# A nanobody at the surface of RuvC

The starting design is a 116-residue nanobody modelled against bacterial RuvC, the endonuclease that resolves Holliday junctions. All structures here are computed, as is every judgement of whether a substitution strengthens, weakens or preserves binding.

Target: MRVLGIDPGIARLGWGVILEVSGEVKPIAYGCFTTDKRFQDDQRLQKLFSQINKVIKKYQPEVLAIEDLFFAANAKTALQVGQARGIVLLAAALAGLKVNSYTPLKIKLSLVGYGRAEKYQVQQMVETLLRIKEKIKIDDTADALAVALTHCYLYKLEQKLK

Starting binder: QVQLQESGGGLVQAGGSLRLSCVASGRTEGIPVMVWFRQAPGKERKFVAAIRRRHTVYAESVKGRFTISRDNAKNTVHLQMNSLKPEDTAVYYCHSVDLLTEEQYWGKGTQVTVSS

Backbone model:
Amino acid sequence: MRVLGIDPGIARLGWGVILEVSGEVKPIAYGCFTTDKRFQDDQRLQKLFSQINKVIKKYQPEVLAIEDLFFAANAKTALQVGQARGIVLLAAALAGLKVNSYTPLKIKLSLVGYGRAEKYQVQQMVETLLRIKEKIKIDDTADALAVALTHCYLYKLEQKLK
Amino acid sequence: QVQLQESGGGLVQAGGSLRLSCVASGRTEGIPVMVWFRQAPGKERKFVAAIRRRHTVYAESVKGRFTISRDNAKNTVHLQMNSLKPEDTAVYYCHSVDLLTEEQYWGKGTQVTVSS
Repeated sequence: MRVLGIDPGIARLGWGVILEVSGEVKPIAYGCFTTDKRFQDDQRLQKLFSQINKVIKKYQPEVLAIEDLFFAANAKTALQVGQARGIVLLAAALAGLKVNSYTPLKIKLSLVGYGRAEKYQVQQMVETLLRIKEKIKIDDTADALAVALTHCYLYKLEQKLK
Repeated sequence: QVQLQESGGGLVQAGGSLRLSCVASGRTEGIPVMVWFRQAPGKERKFVAAIRRRHTVYAESVKGRFTISRDNAKNTVHLQMNSLKPEDTAVYYCHSVDLLTEEQYWGKGTQVTVSS
């Protein structure tokens, strides 16, 4: 099963594709898309949509795993994350991907085992589980891989417990 | 229901070692991660280490001194604590979460006291 993980945002959008076979996980590709803040939001979203479609075409994922929105005090940031999330969902629907959303709490519980896990702890577990030897420099990329891993483990657990 | 039982605590001199154990019983199929926490008097519980199969994460304060390991045949997780310091004095708790239900399980704790 190939899973595309996304950490949505307009300025930075983290992405990662993971292969899962019989409980074993491997990274296929990962990165972070950025947009130029000098452009209007519609142009930035169009760029992200194009980039996401290229990732889907190249790596042929079967599932999208995406982080749920968490509403913070900053309404402007929440709206921009929602816009980026919307174009990711549209790209997935057009490509026929199954979509799964996960809360930050679920991601932390799945990977580290407690809900107040720090970002560095989540990133360490991502690197260990995927056998990535070099530290992932961009938090958004690590977060995208984290949500993809969360899907892989919950899917396997659900199949096991049917 | 899952039940967690810690053991192996005690009094030890600074620089010494202890090995904690946590035995999990009951319906454990939904629990892929086992976690050690500790709580000093009057303070909040703090993360110590987690293990998922053979993959581990440690709090920075214990890296290089503590080792978490798992014996799946016995449903047991161990915490080997070396080079103990007075600052490691706390009640140590075993913790897990069922990923499907999000139910949390805690052991009763085991006291570790490190004297100067």

Numbering runs sequentially along each chain and follows no antibody scheme. The binder's CDR1 and framework residues Phe37 and Phe47 cover the target's Val112–Tyr114 stretch. CDR2 lies against the target helix bearing Gln121, Met125 and Leu129, while CDR3 reaches across target Lys106, Leu109 and Leu157.

## The target loop and neighbouring helices

Trial 1 combines V35Y, V57Q and Y58F. Binder Val35 rests on target Gly113, Val57 meets target Gln121 and Met125, and Tyr58 grazes target Tyr120 and Gln124. Grafting these substitutions onto the starting design is predicted to loosen its grip greatly. No reliable complex emerges, though a tyrosine might plausibly crowd the target loop. The starting design stays.

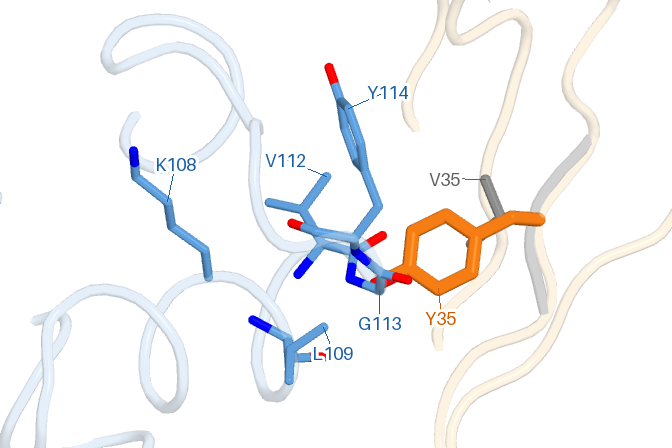
V35Y, overlaid on the earlier pose near target Val112, Gly113 and Tyr114, with the old side chain gray, the new one orange and target residues blue. Only one of the repeated predictions is pictured each time, with dashes for its possible hydrogen bonds; the discussion ignores those that don't recur across predictions.

Trial 2 makes H55A, V57I and L100I. Binder His55 lies against target Thr128 and Leu129, Val57 against Gln121 and Met125, and Leu100 against Leu157 and Leu161. These changes greatly increase predicted affinity. Ala55 keeps the histidine's partners, Ile57 additionally reaches target Gln124, and Ile100 retains only Leu157. Isoleucine's extra carbon at 57 may fill the space beside the helix better, although its effect is not isolated. All three are carried forward.

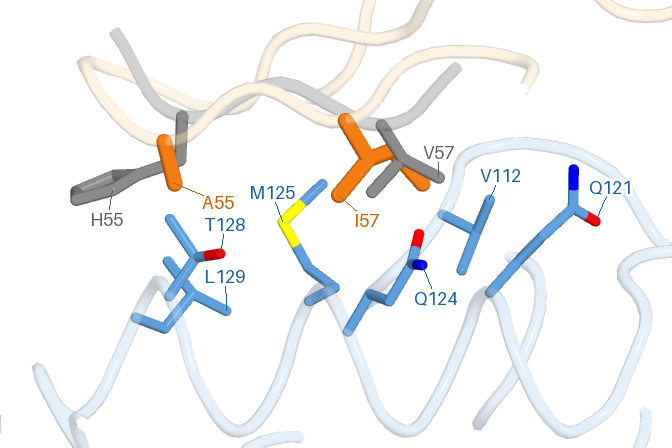
V57I and H55A beside target Gln121, Gln124, Met125, Thr128 and Leu129.

Trial 3 introduces R54K, V97N and E102R. Binder Arg54 has no lasting partner, Val97 touches target Leu109, and Glu102 forms a salt bridge with target Lys106. The expected effect on affinity is detrimental. Asn97 gains a hydrogen bond to the target's Gly113 backbone, but Arg102 puts a positive charge beside Lys106, and binder Leu99 loses its backbone hydrogen bond to that lysine. Repulsion is a likely cause, and the trial 2 design stays.

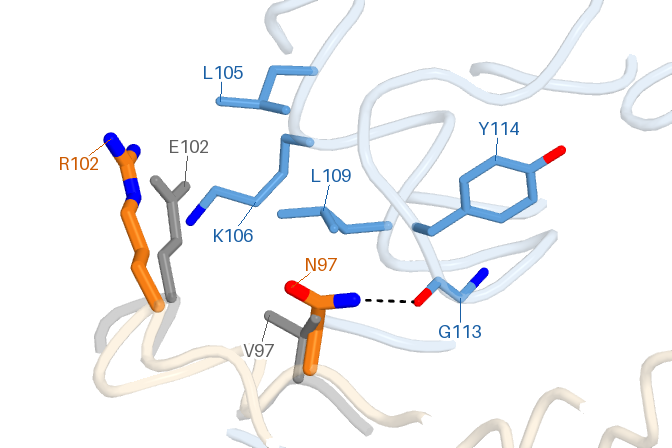
V97N and E102R near target Lys106, Leu109 and Gly113.

Trial 4 tests R52W, A55I and V97F. Binder Arg52 hydrogen-bonds to the target's Ser110 backbone and lies against Met125, Leu129 and Tyr153. Binder Ala55 meets target Thr128 and Leu129, and Val97 meets Leu109. Relative to the best design so far, this variant is predicted to bind much worse. Its placement is uncertain, but every substitution adds bulk at an existing contact, which suggests crowding. None is kept.

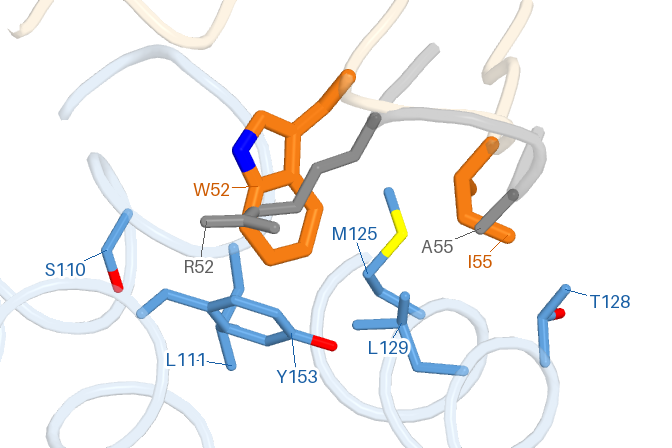
R52W and A55I near target Ser110, Thr128, Leu129 and Tyr153.

## Around the target's Lys106 and Leu109

Trial 5 examines A55H, L99M and E102Q. Binder Ala55 adjoins target Thr128 and Leu129, Leu99 nestles among target Leu109, Ser110, Leu154 and Leu157, and Glu102 pairs with Lys106. Predicted binding is greatly diminished. His55 keeps the same neighbours, but Met99 loses Leu157 and the backbone hydrogen bond to Lys106, and neutral Gln102 cannot form the salt bridge. The CDR3 losses probably explain the decline, and the variant is dropped.

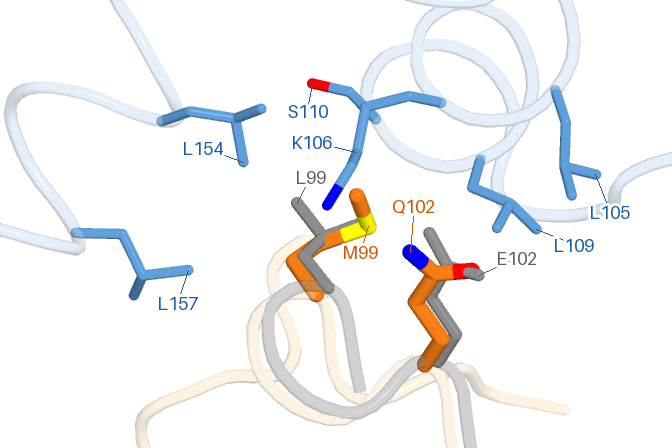
L99M and E102Q near target Lys106, Leu109, Leu154 and Leu157.

Trial 6 brings I57P, I100F and E102I. Binder Ile57 touches target Gln121, Gln124 and Met125, Ile100 touches Leu157, and Glu102 pairs with Lys106. The resulting complex is expected to be far looser than with the best design so far, and no dependable pose is found. Proline may distort the CDR2 backbone, while isoleucine at 102 removes the complementary charge. The trial 2 design remains.

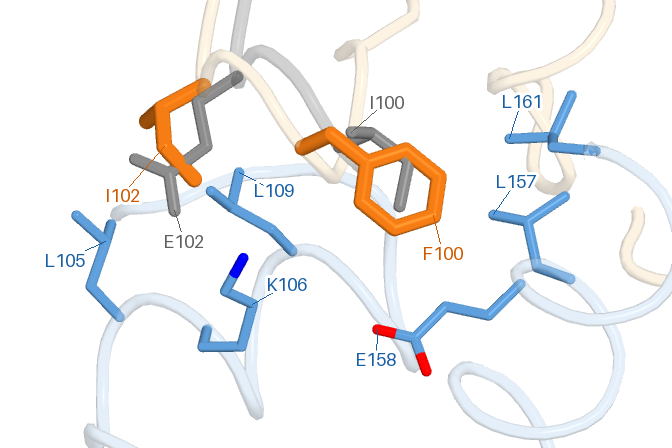
I100F and E102I near target Lys106, Leu109, Leu157 and Leu161.

Trial 7 pairs V97A with Q104E. Binder Val97 leans on target Leu109, while Gln104 has no consistent contact. Adding the pair is predicted to improve the grip. Both new side chains only brush the target, but binder His95 now hydrogen-bonds to the target's Gly113 backbone and meets Tyr114, and Glu102 reaches target Leu105. The smaller alanine may let CDR3 settle closer, though the glutamate could also contribute. Both are carried forward.

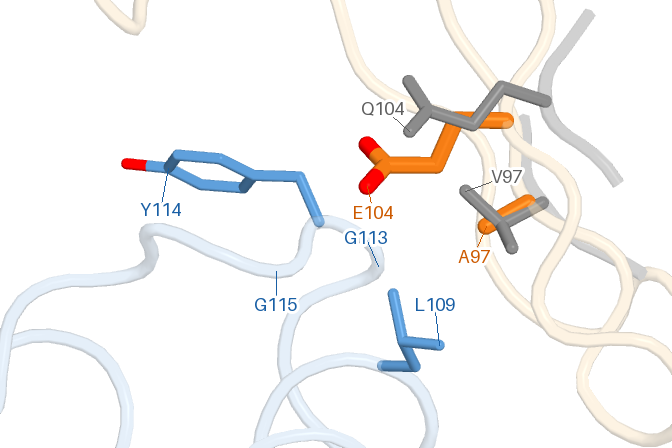
V97A and Q104E beside target Leu109, Gly113, Tyr114 and Gly115.

Trial 8 makes V33Y, A55S and L99V. Binder Val33 covers target Val112 and Gly113, Ala55 meets Thr128 and Leu129, and Leu99 spans the patch from Leu109 to Leu157. The changes sharply decrease computed affinity. Tyr33 hydrogen-bonds to the target's Leu109 backbone but leaves Val112, Ser55 keeps its neighbours, and the shorter Val99 misses Leu157. The new bond apparently cannot repay the lost nonpolar contact, and the trial 7 design stays.

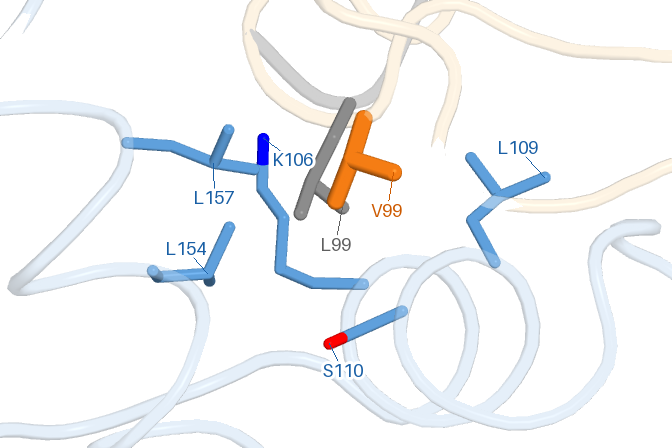
L99V among target Leu109, Ser110, Leu154 and Leu157.

Trial 9 introduces A50Q, Y58N and E102D. Binder Ala50 and Tyr58 lightly touch target Val112 and Gln124 respectively, and Glu102 contacts Leu105, Lys106 and Leu109. The expected effect is strongly detrimental. Asp102 preserves the salt bridge but loses Leu105, and Asn58 has no stable partner. Gln50 hydrogen-bonds to the target's Leu111 backbone, while binder Ile57 loses target Gln121, suggesting that added bulk shifts CDR2. None is retained.

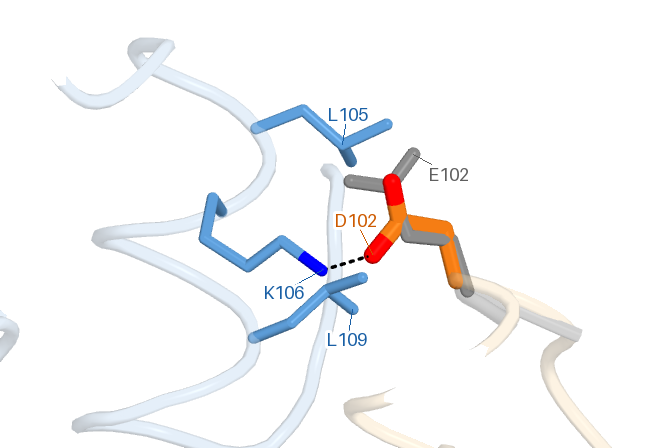
E102D beside target Leu105, Lys106 and Leu109.

Trial 10 tests R52G, Y58K and L99P. Binder Arg52 bonds to the target's Ser110 backbone, Tyr58 skims Gln124, and Leu99 occupies the leucine-rich patch. Relative to the best design so far, the variant is predicted to bind more weakly. Gly52 and Lys58 make no lasting contacts, and Pro99 keeps the backbone bond to target Lys106 but loses Leu157. Reduced coverage is a plausible cause, and the variant is set aside.

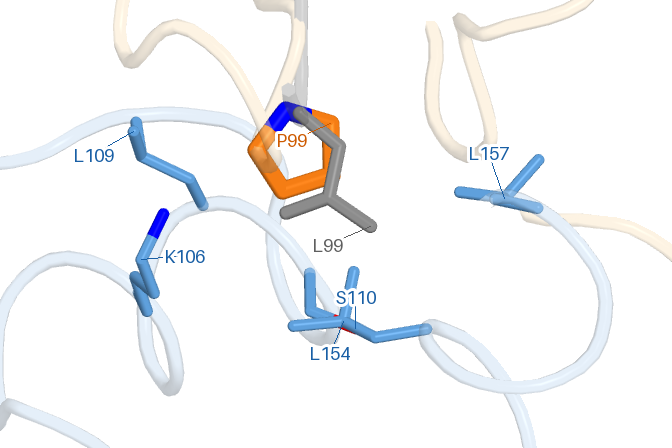
L99P near target Lys106, Leu109, Leu154 and Leu157.

## The rim of the interface

Trial 11 examines R53G, I100L and E102D. Binder Arg53 forms a salt bridge with target Glu24, Ile100 touches Leu157 and Leu161, and Glu102 pairs with Lys106. Predicted binding is essentially unaffected. Gly53 gives up its bridge, while Leu100 keeps both leucines and Asp102 keeps the lysine. The Glu24 bridge thus seems dispensable, and aspartate's tolerance here points to position 50 or 58 in trial 9. The trial 7 design stays.

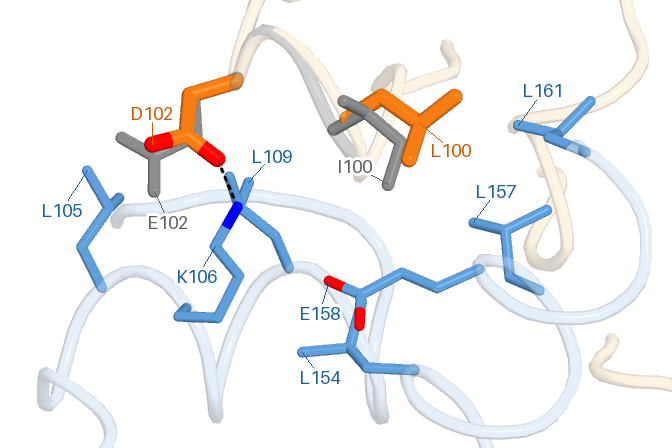
E102D and I100L near target Lys106, Leu109, Leu157 and Leu161.

Trial 12 combines G30A, R53G and T56A. Binder Gly30 just reaches target Leu157, Arg53 pairs with Glu24, and Thr56 grazes Thr128. The complex is predicted to be tighter than with the best design so far. Ala30 sits more fully against Leu157, Gly53 loses the bridge, and Ala56 remains marginal. The added methyl at 30 may extend the hydrophobic contact, but it is never tested alone. All three are carried forward.

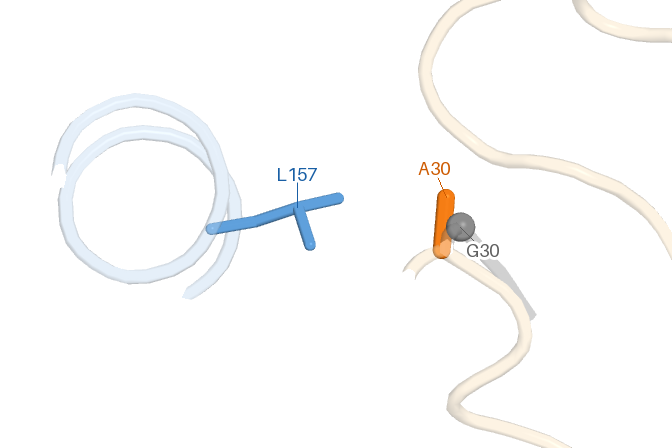
G30A beside target Leu157.

Trial 13 makes E29D, A55H and E104P. Binder Glu29 brushes target Leu157 and Leu161, Ala55 meets Thr128 and Leu129, and Glu104 touches Leu109. Grafting them on leaves the modelled grip about the same. Asp29 stays peripheral and His55 gains a hydrogen bond to the target's Thr128 backbone, while Pro104 loses contact and binder His95 loses its bond to target Gly113. These effects may cancel, and the trial 12 design stays.

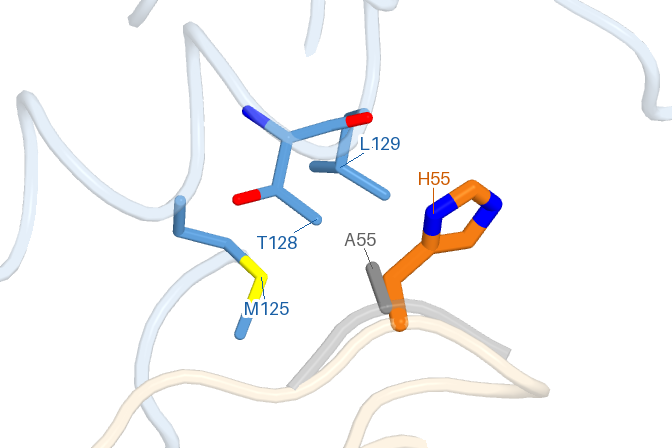
A55H near target Met125, Thr128 and Leu129.

## The target's nonpolar helix faces

Trial 14 pairs A50W with I100L. Binder Ala50 makes slight contact with target Val112 and Met125, and Ile100 lies against Leu157 and Leu161. The pair greatly decreases predicted affinity. Leu100 keeps both partners, as in trial 11. Trp50 hydrogen-bonds to the target's Leu111 backbone, but binder Arg52 loses target Met125 and Ala55 loses Thr128 and Leu129. Like glutamine, tryptophan seems to displace its CDR2 neighbours. Neither substitution is kept.

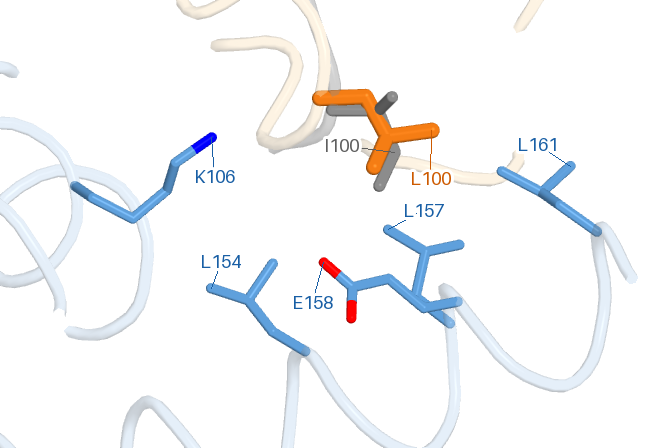
I100L near target Leu154, Leu157 and Leu161.

Trial 15 introduces R52M, A55V and E102I. Binder Arg52 bonds to the target's Ser110 backbone, Ala55 adjoins Thr128 and Leu129, and Glu102 pairs with Lys106. The expected effect is detrimental. All three replacements still touch the target, but Met52 lacks the hydrogen bond and Ile102 the salt bridge. Nonpolar contact alone appears insufficient, so the trial 12 design remains.

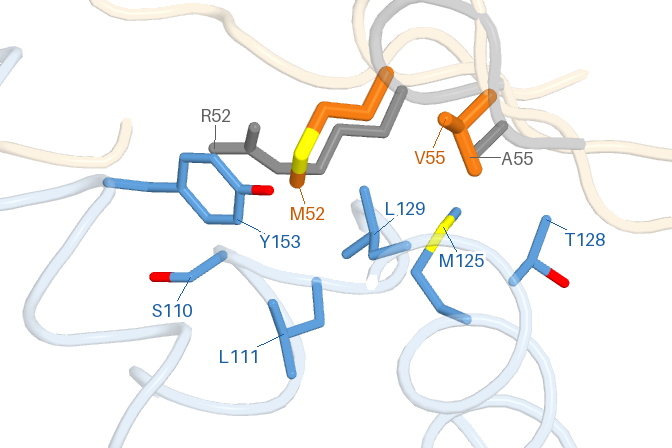
R52M and A55V near target Ser110, Thr128, Leu129 and Tyr153.

Trial 16 tests V35M and L99R. Binder Val35 rests on target Gly113, and Leu99 contacts Leu109, Ser110, Leu154 and Leu157. Relative to the best design so far, this variant is expected to bind much worse. Met35 spreads onto target Val112 and Tyr114, while binder Phe47 loses Tyr114. Arg99 keeps the backbone bond but lies against only Leu154, probably because its charge suits this patch poorly. Both are discarded.

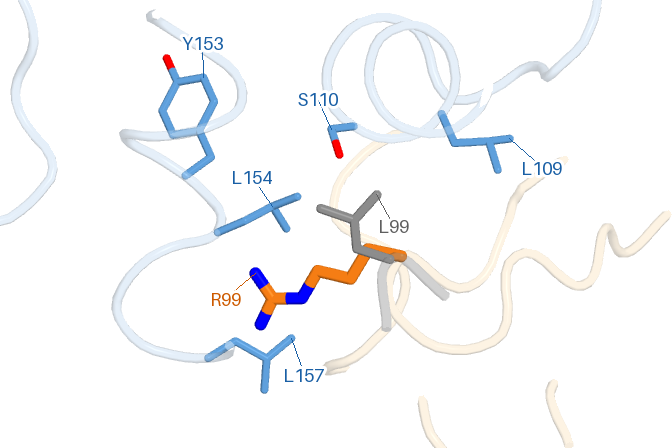
L99R near target Leu109, Ser110, Leu154 and Leu157.

## What this surface asks of a binder

The overall best comes from trial 12 and is predicted, in a confident pose, to bind far better than the start. It carries G30A, R53G, H55A, T56A, V57I, V97A, L100I and Q104E.

Final binder: QVQLQESGGGLVQAGGSLRLSCVASGRTEAIPVMVWFRQAPGKERKFVAAIRGRAAIYAESVKGRFTISRDNAKNTVHLQMNSLKPEDTAVYYCHSADLITEEEYWGKGTQVTVSS

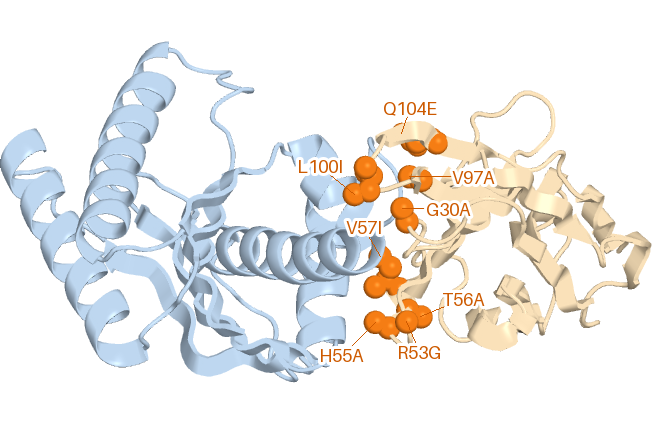
The final complex, with the target pale blue, the binder pale orange and side chains that differ from the start as orange spheres.

Because substitutions were tested in groups, preferences at single positions are inferences. The predictions favor binder Leu99 in the target's leucine-rich patch, where every replacement loses Leu157, flanked by Ala30 and isoleucine or leucine at 100. They favor an acidic residue at binder position 102 facing target Lys106, Arg52 bonding to the target's Ser110 backbone, and Ile57 against target Gln121, Gln124 and Met125. Binder position 55 appears to accept alanine or histidine.

Near the target's Leu109–Tyr114 stretch, they favor compact binder residues, namely Val33, Val35, Ala50 and Ala97, with His95 bonding to target Gly113 and Phe37 and Phe47 covering Tyr114. They argue against bulk at those compact positions, positive charge beside target Lys106, and gaining a hydrogen bond at the cost of the surrounding fit.